The target is arginine--tRNA ligase from Bacteroidota, the enzyme that loads arginine onto its tRNA, and the sequence may cover only one domain. The site is largely helical, with a loop at its edge, and the binder is an antibody Fv.

Target sequence: MAAKEKSLIKLLYDYPTTVELAAQNLSPAMIANYVYDLAKEFNQFYQEITILKEEDSGKRTFRLALSEFTGNTIKSAMALLGIEVPERM

Starting design: VH: QVQLVQSGSELKKPGASVKVSCKASEYTSTHQFFNWVKQAPGQGFEWMGWIETKYGDLTYAQGFTGRFVFSLDTSVSTAYLQISSLKAEDTATYYCANRDLLGYFYWGQGTTVTVSS VL: DVVMTQTPPSLPVNPGEPASISCRSSQSDPVLQRLIILHWYLQKPGQSPQLLIYKASNRASGVPDRFSGSGSGTDFTLKISWVEAEDVGVYFCSQLLLFDLTFGGGTKLEIK

Here is the predicted structure of the unmutated complex.
Amino acid sequence: MAAKEKSLIKLLYDYPTTVELAAQNLSPAMIANYVYDLAKEFNQFYQEITILKEEDSGKRTFRLALSEFTGNTIKSAMALLGIEVPERM
Amino acid sequence: QVQLVQSGSELKKPGASVKVSCKASEYTSTHQFFNWVKQAPGQGFEWMGWIETKYGDLTYAQGFTGRFVFSLDTSVSTAYLQISSLKAEDTATYYCANRDLLGYFYWGQGTTVTVSS
Amino acid sequence: DVVMTQTPPSLPVNPGEPASISCRSSQSDPVLQRLIILHWYLQKPGQSPQLLIYKASNRASGVPDRFSGSGSGTDFTLKISWVEAEDVGVYFCSQLLLFDLTFGGGTKLEIK
């Protein structure tokens, strides 16, 4: 498993805990920092997918699924920030 | 509210260097992306890239990978754009822009660099 | 590389008439298309850009309700239901995808 895949999976795994801690600490900044980190890792991973287009079909299917989960997680985190009153952030 | 305040306009000769600053007046997040945007007279916007405050990572857009250097001084919440070996084609207004957590961009007032002999 | 195609480049209108401006992204990946954040800006002569519409369809604070945005995926439209003299300027879309910006070429709105 590539290092960027492991990094993405760890960030995705940490999302529910990050949301819980942000709520406990009343800190939308924790969600903001998380989504920036996840989006940065995703951008690096996504550029790597383009390089690896000729890989085995099983690896491609896994990476497409990982891409879908990451995209959904980014969207979810952005929605949580949009529930906060933006002008007061 | 975050405000971005840029350094004043510059008149330079070809071959000189310029360093434009962009200071964030209030800090609402520990992780910011300072974007630089070029607008030549009568032209649209060209995104030049960004530098981010958490890891010091940066990206230069294609066409801006040579004479253009982004840097930070996080102790004073300031980003810098340095342009070396100035050419007439560098005459433009340079904006810094940052986004909030909802993707809004707030723009500095712009710094006009004029390169003439 | 992703391109934002904005049309028209020039838009002369009579006061009181509607106006419509289009932006299209060249992004082909369905996952990335869903992550596109599209904004509309107006740059009045001699001024910095000001935000009109964020996230495709939300009016920024202080923007009149005659401005509206629509679209998703790769196709986005800004509409002005009734053009006023104060609307003169250059309109730009911006695509934010993750951290990278792409700007449309701009639309100069003029009163005929």

Residues are numbered sequentially along each chain. Every structure and outcome here is a computed prediction, untested in the laboratory. Each mutant is built on and compared with the current lead, initially the starting design.

## Heavy-chain 101, light-chain 99

Heavy-chain Leu101 rests against target Ala32 and Tyr36, and light-chain Phe99 against Tyr36, Ala39 and Lys40. What happens with glycine in place of Leu101 and tryptophan in place of Phe99?

The pair is expected to reduce affinity sharply, and no reliable pose emerges. Lost nonpolar surface or crowding by the larger ring could be responsible.

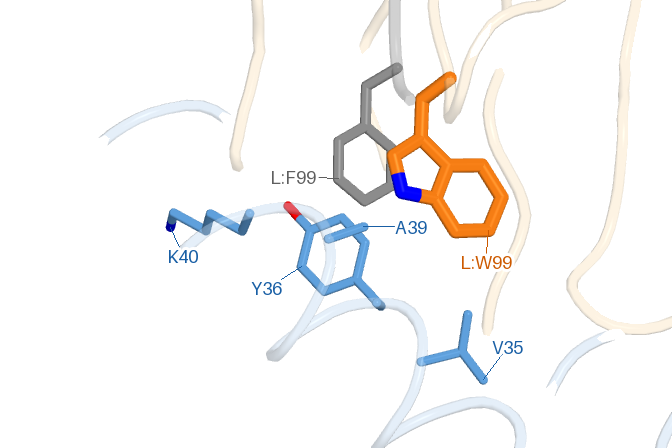
Tryptophan (orange) in place of light-chain Phe99 (gray), with target Val35, Tyr36, Ala39 and Lys40 (blue). Dashes in these pictures mark polar contacts in a single prediction; the text follows the consensus of the predictions, so the two can differ.

## Heavy-chain 33

Heavy-chain Phe33 also touches target Tyr36. How does tryptophan fare in its place?

It comes out behind in the prediction, with its placement uncertain. The space beside Tyr36 may be too tight for a double ring.

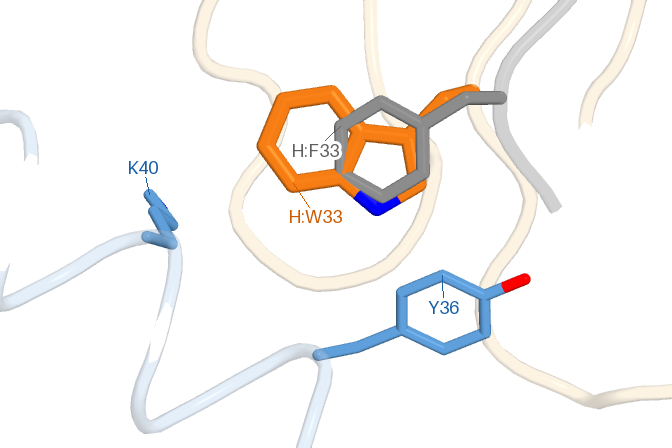
Tryptophan in place of heavy-chain Phe33, with target Tyr36 and Lys40.

## Heavy-chain 99, light-chain 35

Heavy-chain Arg99 only grazes target Tyr36, while light-chain Leu35 sits against Phe42, Gly71 and Ile74. What follows from glutamine in place of Arg99 and aspartate in place of Leu35?

This is computed to be very unfavorable, leaving no dependable pose. A charge on that nonpolar patch is a plausible cause, though the mutations are not separated.

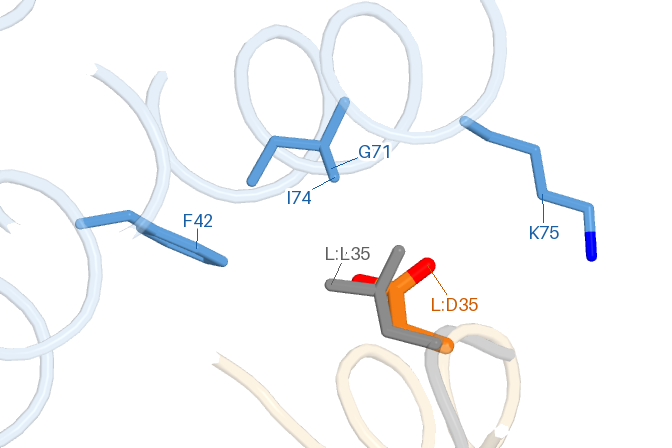
Aspartate in place of light-chain Leu35, overlaid on the lead's pose, with target Phe42, Gly71, Ile74 and Lys75.

## Heavy-chain 31, light-chain 31

Heavy-chain His31 lies against target Tyr36, and light-chain Val31 against Phe42, Ser67 and Glu68. What about asparagine in place of His31 and alanine in place of Val31?

The mutant is expected to reduce affinity, and its pose is unresolved. Both side chains shrink, so either could leave a gap.

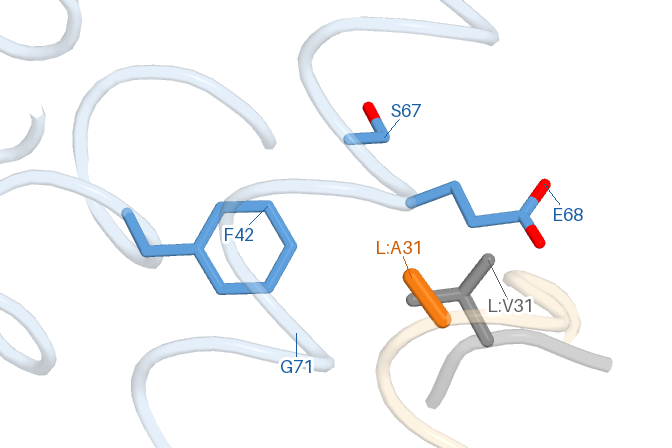
Alanine in place of light-chain Val31, with target Phe42, Ser67, Glu68 and Gly71.

## Heavy-chain 99

What does serine alone do in place of heavy-chain Arg99, at the fringe of target Tyr36?

It is expected to enhance affinity greatly and becomes the current lead. Serine makes no lasting target contact, but the pose shifts. Heavy-chain His31 gains a hydrogen bond to target Asn33, and heavy-chain Trp50 and Glu52 settle against Tyr36. Heavy-chain Tyr55 loses its bond to target Asp37, and light-chain Phe99 leaves Lys40. Removing a long, charged side chain probably lets the surrounding loops seat better.

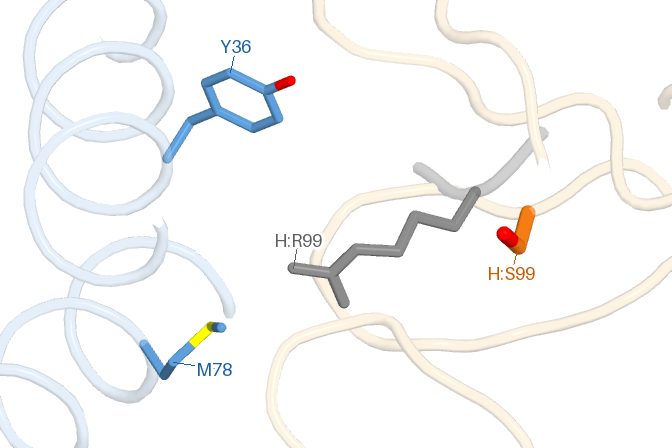
Serine in place of heavy-chain Arg99, with target Tyr36 and Met78.

## Light-chain 35

Light-chain Leu35 now meets target Phe42, Ile74 and Lys75. What is the effect of proline in its place?

The mutant comes out far behind in the prediction and cannot be placed with confidence. Proline lacks leucine's reach and may also distort CDR-L1.

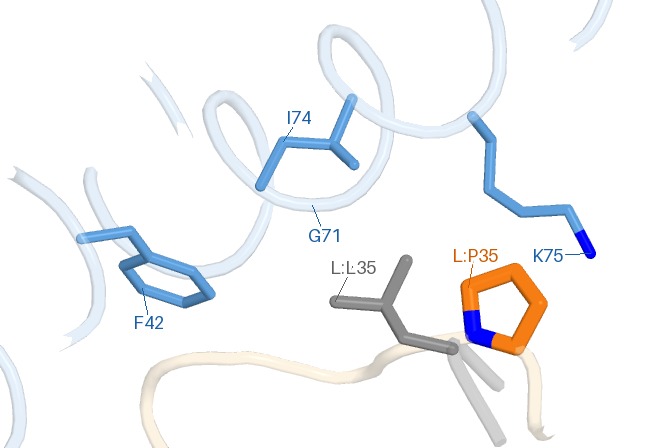
Proline in place of light-chain Leu35, overlaid on the lead's pose, with target Phe42, Gly71, Ile74 and Lys75.

## Heavy-chain 55 and 101

Heavy-chain Tyr55 touches target Tyr36, and heavy-chain Leu101 touches Ala32, Tyr36 and Leu81. How do asparagine in place of Tyr55 and histidine in place of Leu101 fare?

Together they are computed to be strongly unfavorable. Asparagine hardly reaches the target, histidine misses Leu81, and the shifted pose loses hydrogen bonds to target Asn33 and Glu87. Polar replacements seem to cover this surface poorly.

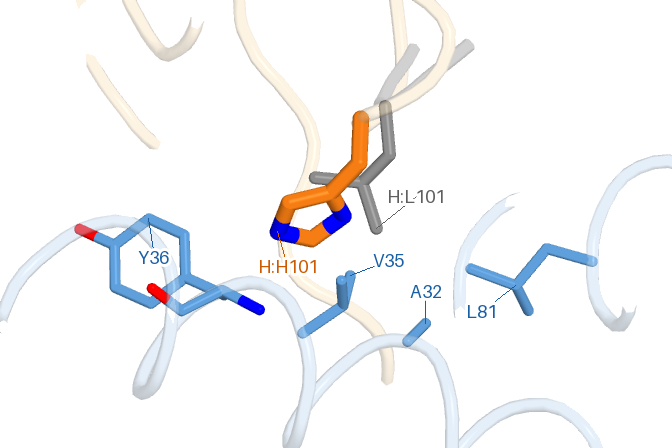
Histidine in place of heavy-chain Leu101, with target Ala32, Val35, Tyr36 and Leu81.

## Light-chain 29

Light-chain Asp29 rests on target Tyr46 and hydrogen-bonds to it. What does asparagine do in its place?

It comes out about level in the prediction, so the lead stays. Asparagine keeps both interactions, suggesting that the charge is dispensable.

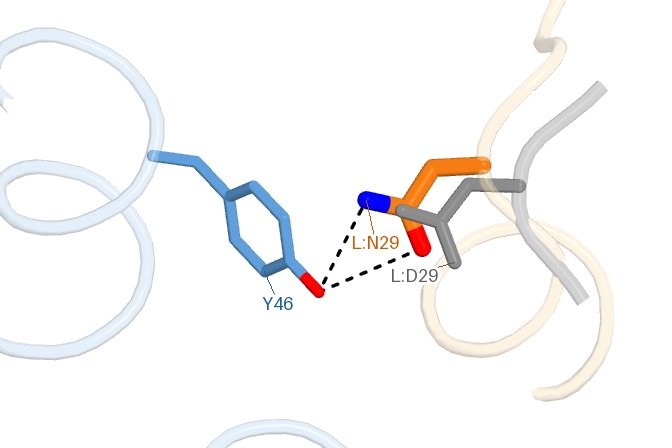
Asparagine in place of light-chain Asp29, with target Tyr46.

## Heavy-chain 100, light-chain 99

Heavy-chain Asp100 forms a salt bridge with target Arg88, and light-chain Phe99 now contacts Tyr36, Ala39 and Met78. What results from phenylalanine in place of Asp100 and serine in place of Phe99?

The pair is expected to reduce affinity severely, with no trustworthy pose. Losing the charge pair, the ring's packing or both could explain it.

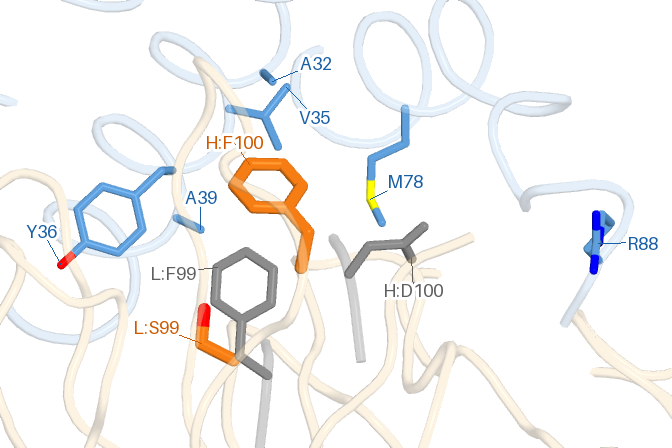
Serine in place of light-chain Phe99 and phenylalanine in place of heavy-chain Asp100, with target Tyr36, Ala39, Met78 and Arg88.

## Heavy-chain 104, light-chain 99

Heavy-chain Tyr104 hydrogen-bonds to target Glu87, while light-chain Phe99 covers Tyr36, Ala39 and Met78. What about asparagine in place of Tyr104 and arginine in place of Phe99?

The mutant falls far behind in the prediction, and its pose is uncertain. Arginine may be ill-suited to a nonpolar spot close to target Lys40.

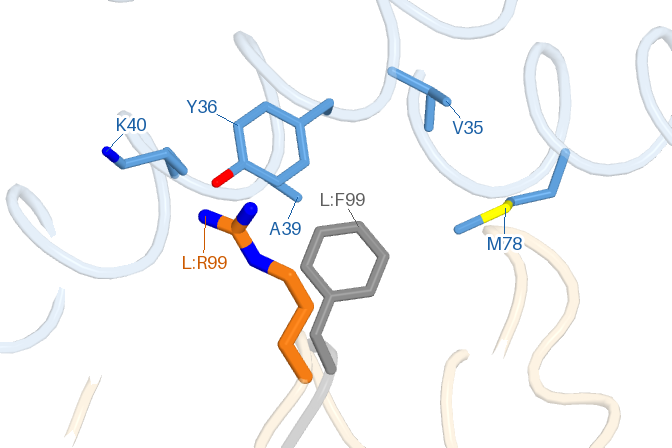
Arginine in place of light-chain Phe99, overlaid on the lead's pose, with target Tyr36, Ala39, Lys40 and Met78.

## Heavy-chain 57, light-chain 29

Heavy-chain Asp57 hydrogen-bonds to target Tyr36 and pairs with Lys40, and light-chain Asp29 bonds to Tyr46. What happens with tyrosine in place of Asp57 and glycine in place of Asp29?

This is computed to be highly unfavorable and yields no reliable pose. Giving up polar anchors on both chains may be the cause.

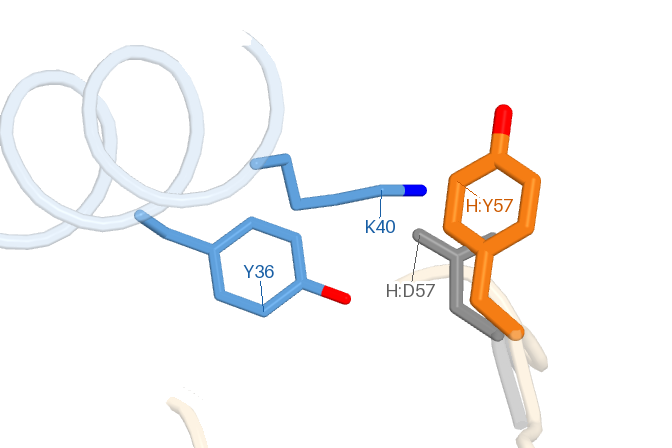
Tyrosine in place of heavy-chain Asp57, overlaid on the lead's pose, with target Tyr36 and Lys40.

## Light-chain 35 again

How does arginine fare in place of light-chain Leu35, against target Phe42, Ile74 and Lys75?

It is expected to reduce affinity greatly. Arginine bonds to the backbone of target Gly71 but abandons leucine's partners, and in the shifted pose light-chain Arg34 loses its bond to Lys75. As with aspartate and proline, the likely problem is lost nonpolar packing.

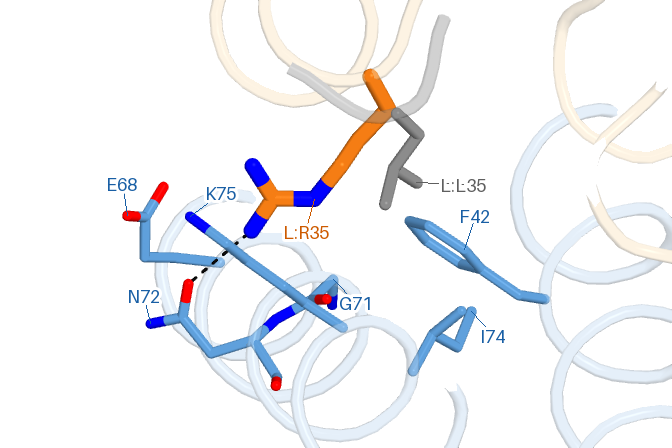
Arginine in place of light-chain Leu35, with target Phe42, Gly71, Ile74 and Lys75.

## Heavy-chain 54 and 57

Heavy-chain Lys54 brushes target Asn33, and heavy-chain Asp57 engages Tyr36 and Lys40. What follows from leucine in place of Lys54 and tyrosine in place of Asp57?

The mutant comes out far behind in the prediction. Both new side chains lie against the same partners, but Asp57's hydrogen bond and salt bridge vanish, as do bonds elsewhere to target Asn33 and Glu87. Packing seems a poor substitute, though tyrosine is never tested alone.

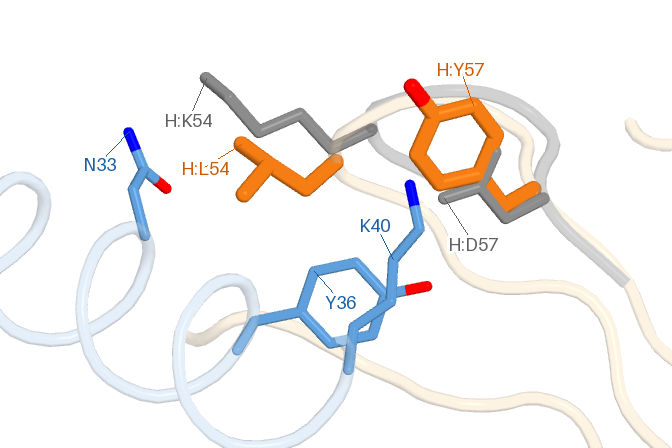
Tyrosine in place of heavy-chain Asp57 and leucine in place of Lys54, with target Asn33, Tyr36 and Lys40.

## Heavy-chain 101

What does aspartate do in place of heavy-chain Leu101, among target Ala32, Tyr36 and Leu81?

It is computed to be unfavorable. The pose shifts and aspartate retains only Ala32. Together with the glycine and histidine mutants, this suggests the spot prefers a sizable nonpolar side chain.

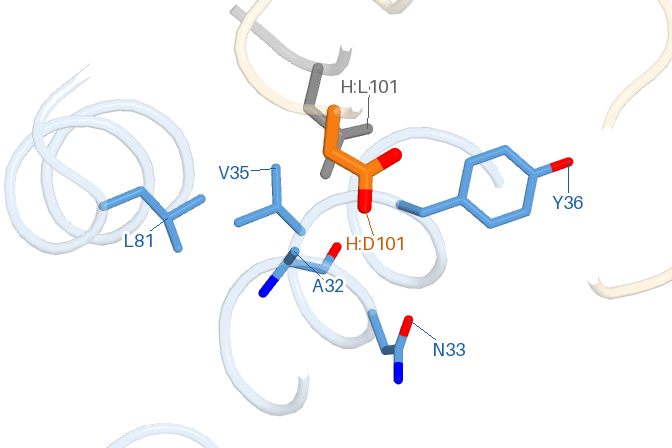
Aspartate in place of heavy-chain Leu101, with target Ala32, Val35, Tyr36 and Leu81.

## Heavy-chain 55 and 102

Heavy-chain Tyr55 leans on target Tyr36, while heavy-chain Leu102 skims Met78, Leu81 and Gly82. What about leucine in place of Tyr55 and tyrosine in place of Leu102?

The pair is expected to reduce affinity. The new tyrosine packs against those residues and bonds to the backbone of Met78 and Gly82. However, heavy-chain Leu55 scarcely reaches target Tyr36, and heavy-chain Trp50 and Glu52 lose it, which may outweigh the gain.

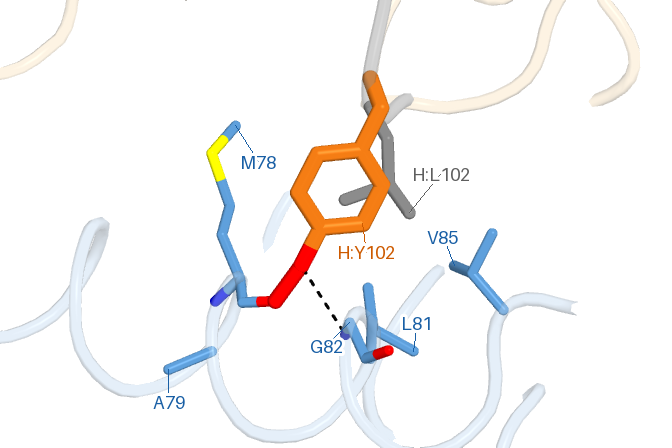
Tyrosine in place of heavy-chain Leu102, with target Met78, Leu81 and Gly82.

## Heavy-chain 104, light-chain 34

Heavy-chain Tyr104 bonds to target Glu87. Light-chain Arg34 pairs with Glu68, bonds to Asn72 and makes a backbone hydrogen bond with Lys75. How do asparagine in place of Tyr104 and serine in place of Arg34 fare?

They come out ahead in the prediction, and both enter the current lead. Serine bonds to target Lys75, asparagine only grazes Glu87 and Arg88, and light-chain Lys55 gains a salt bridge with Glu87. The contacts do not clearly explain the gain, but it points to arginine at light-chain 99 as the likelier problem in the earlier Asn104 mutant.

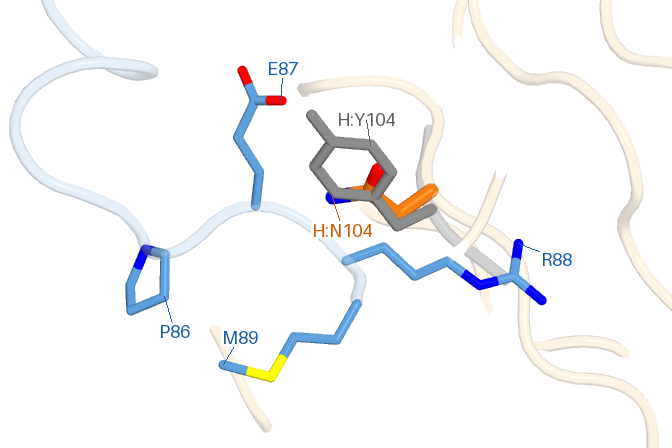
Asparagine in place of heavy-chain Tyr104, with target Glu87 and Arg88.

## Heavy-chain 105, light-chain 96

Neither heavy-chain Phe105 nor light-chain Leu96 touches the target consistently. What happens with isoleucine in place of Phe105 and asparagine in place of Leu96?

The pair is computed to be favorable and is carried forward. Neither new residue holds a target contact, the new salt bridge to Glu87 disappears, and heavy-chain Leu102 leaves target Gly82. The contacts offer no explanation, so the effect may be indirect.

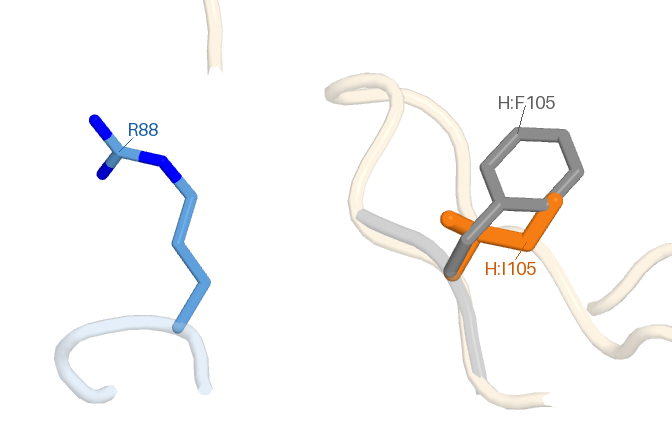
Isoleucine in place of heavy-chain Phe105, with target Arg88.

## What the target wants

The best design carries heavy-chain Ser99, Asn104 and Ile105 with light-chain Ser34 and Asn96. It comes out far ahead of the start in the prediction, with a confidently modelled interface.

Final design: VH: QVQLVQSGSELKKPGASVKVSCKASEYTSTHQFFNWVKQAPGQGFEWMGWIETKYGDLTYAQGFTGRFVFSLDTSVSTAYLQISSLKAEDTATYYCANSDLLGNIYWGQGTTVTVSS VL: DVVMTQTPPSLPVNPGEPASISCRSSQSDPVLQSLIILHWYLQKPGQSPQLLIYKASNRASGVPDRFSGSGSGTDFTLKISWVEAEDVGVYFCSQNLLFDLTFGGGTKLEIK

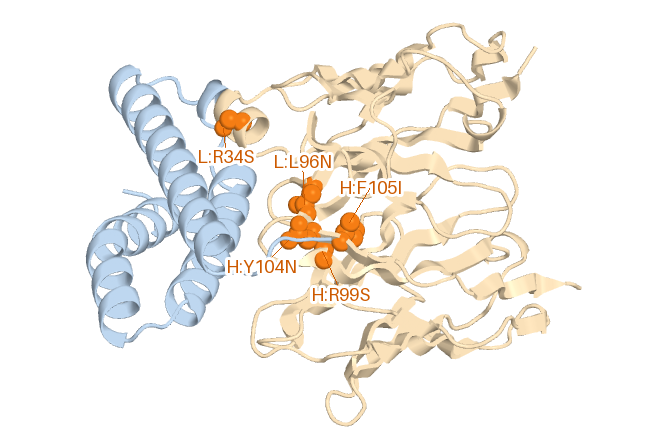
The final complex, with the target pale blue, the binder pale orange and side chains that differ from the start as orange spheres.

The predictions favor surrounding target Tyr36 with the rings of heavy-chain His31, Phe33 and Tyr55 and light-chain Phe99, alongside nonpolar heavy-chain Leu101. At target Phe42, they favor the aliphatic light-chain Val31, Leu32 and Leu35. Hydrogen-bonding groups appear to suit heavy-chain 31 and 57, facing Asn33 and Tyr36, and light-chain 34, facing Lys75. Light-chain 29 accepts aspartate or asparagine. The clearest single gain comes from small serine at heavy-chain 99, which seems to let its neighbors fit.

The predictions disfavor charge or proline at light-chain 35, aspartate at heavy-chain 101 and tryptophan at heavy-chain 33. On evidence from paired mutations only, they also argue against replacing light-chain Phe99, heavy-chain Tyr55 or heavy-chain Asp57.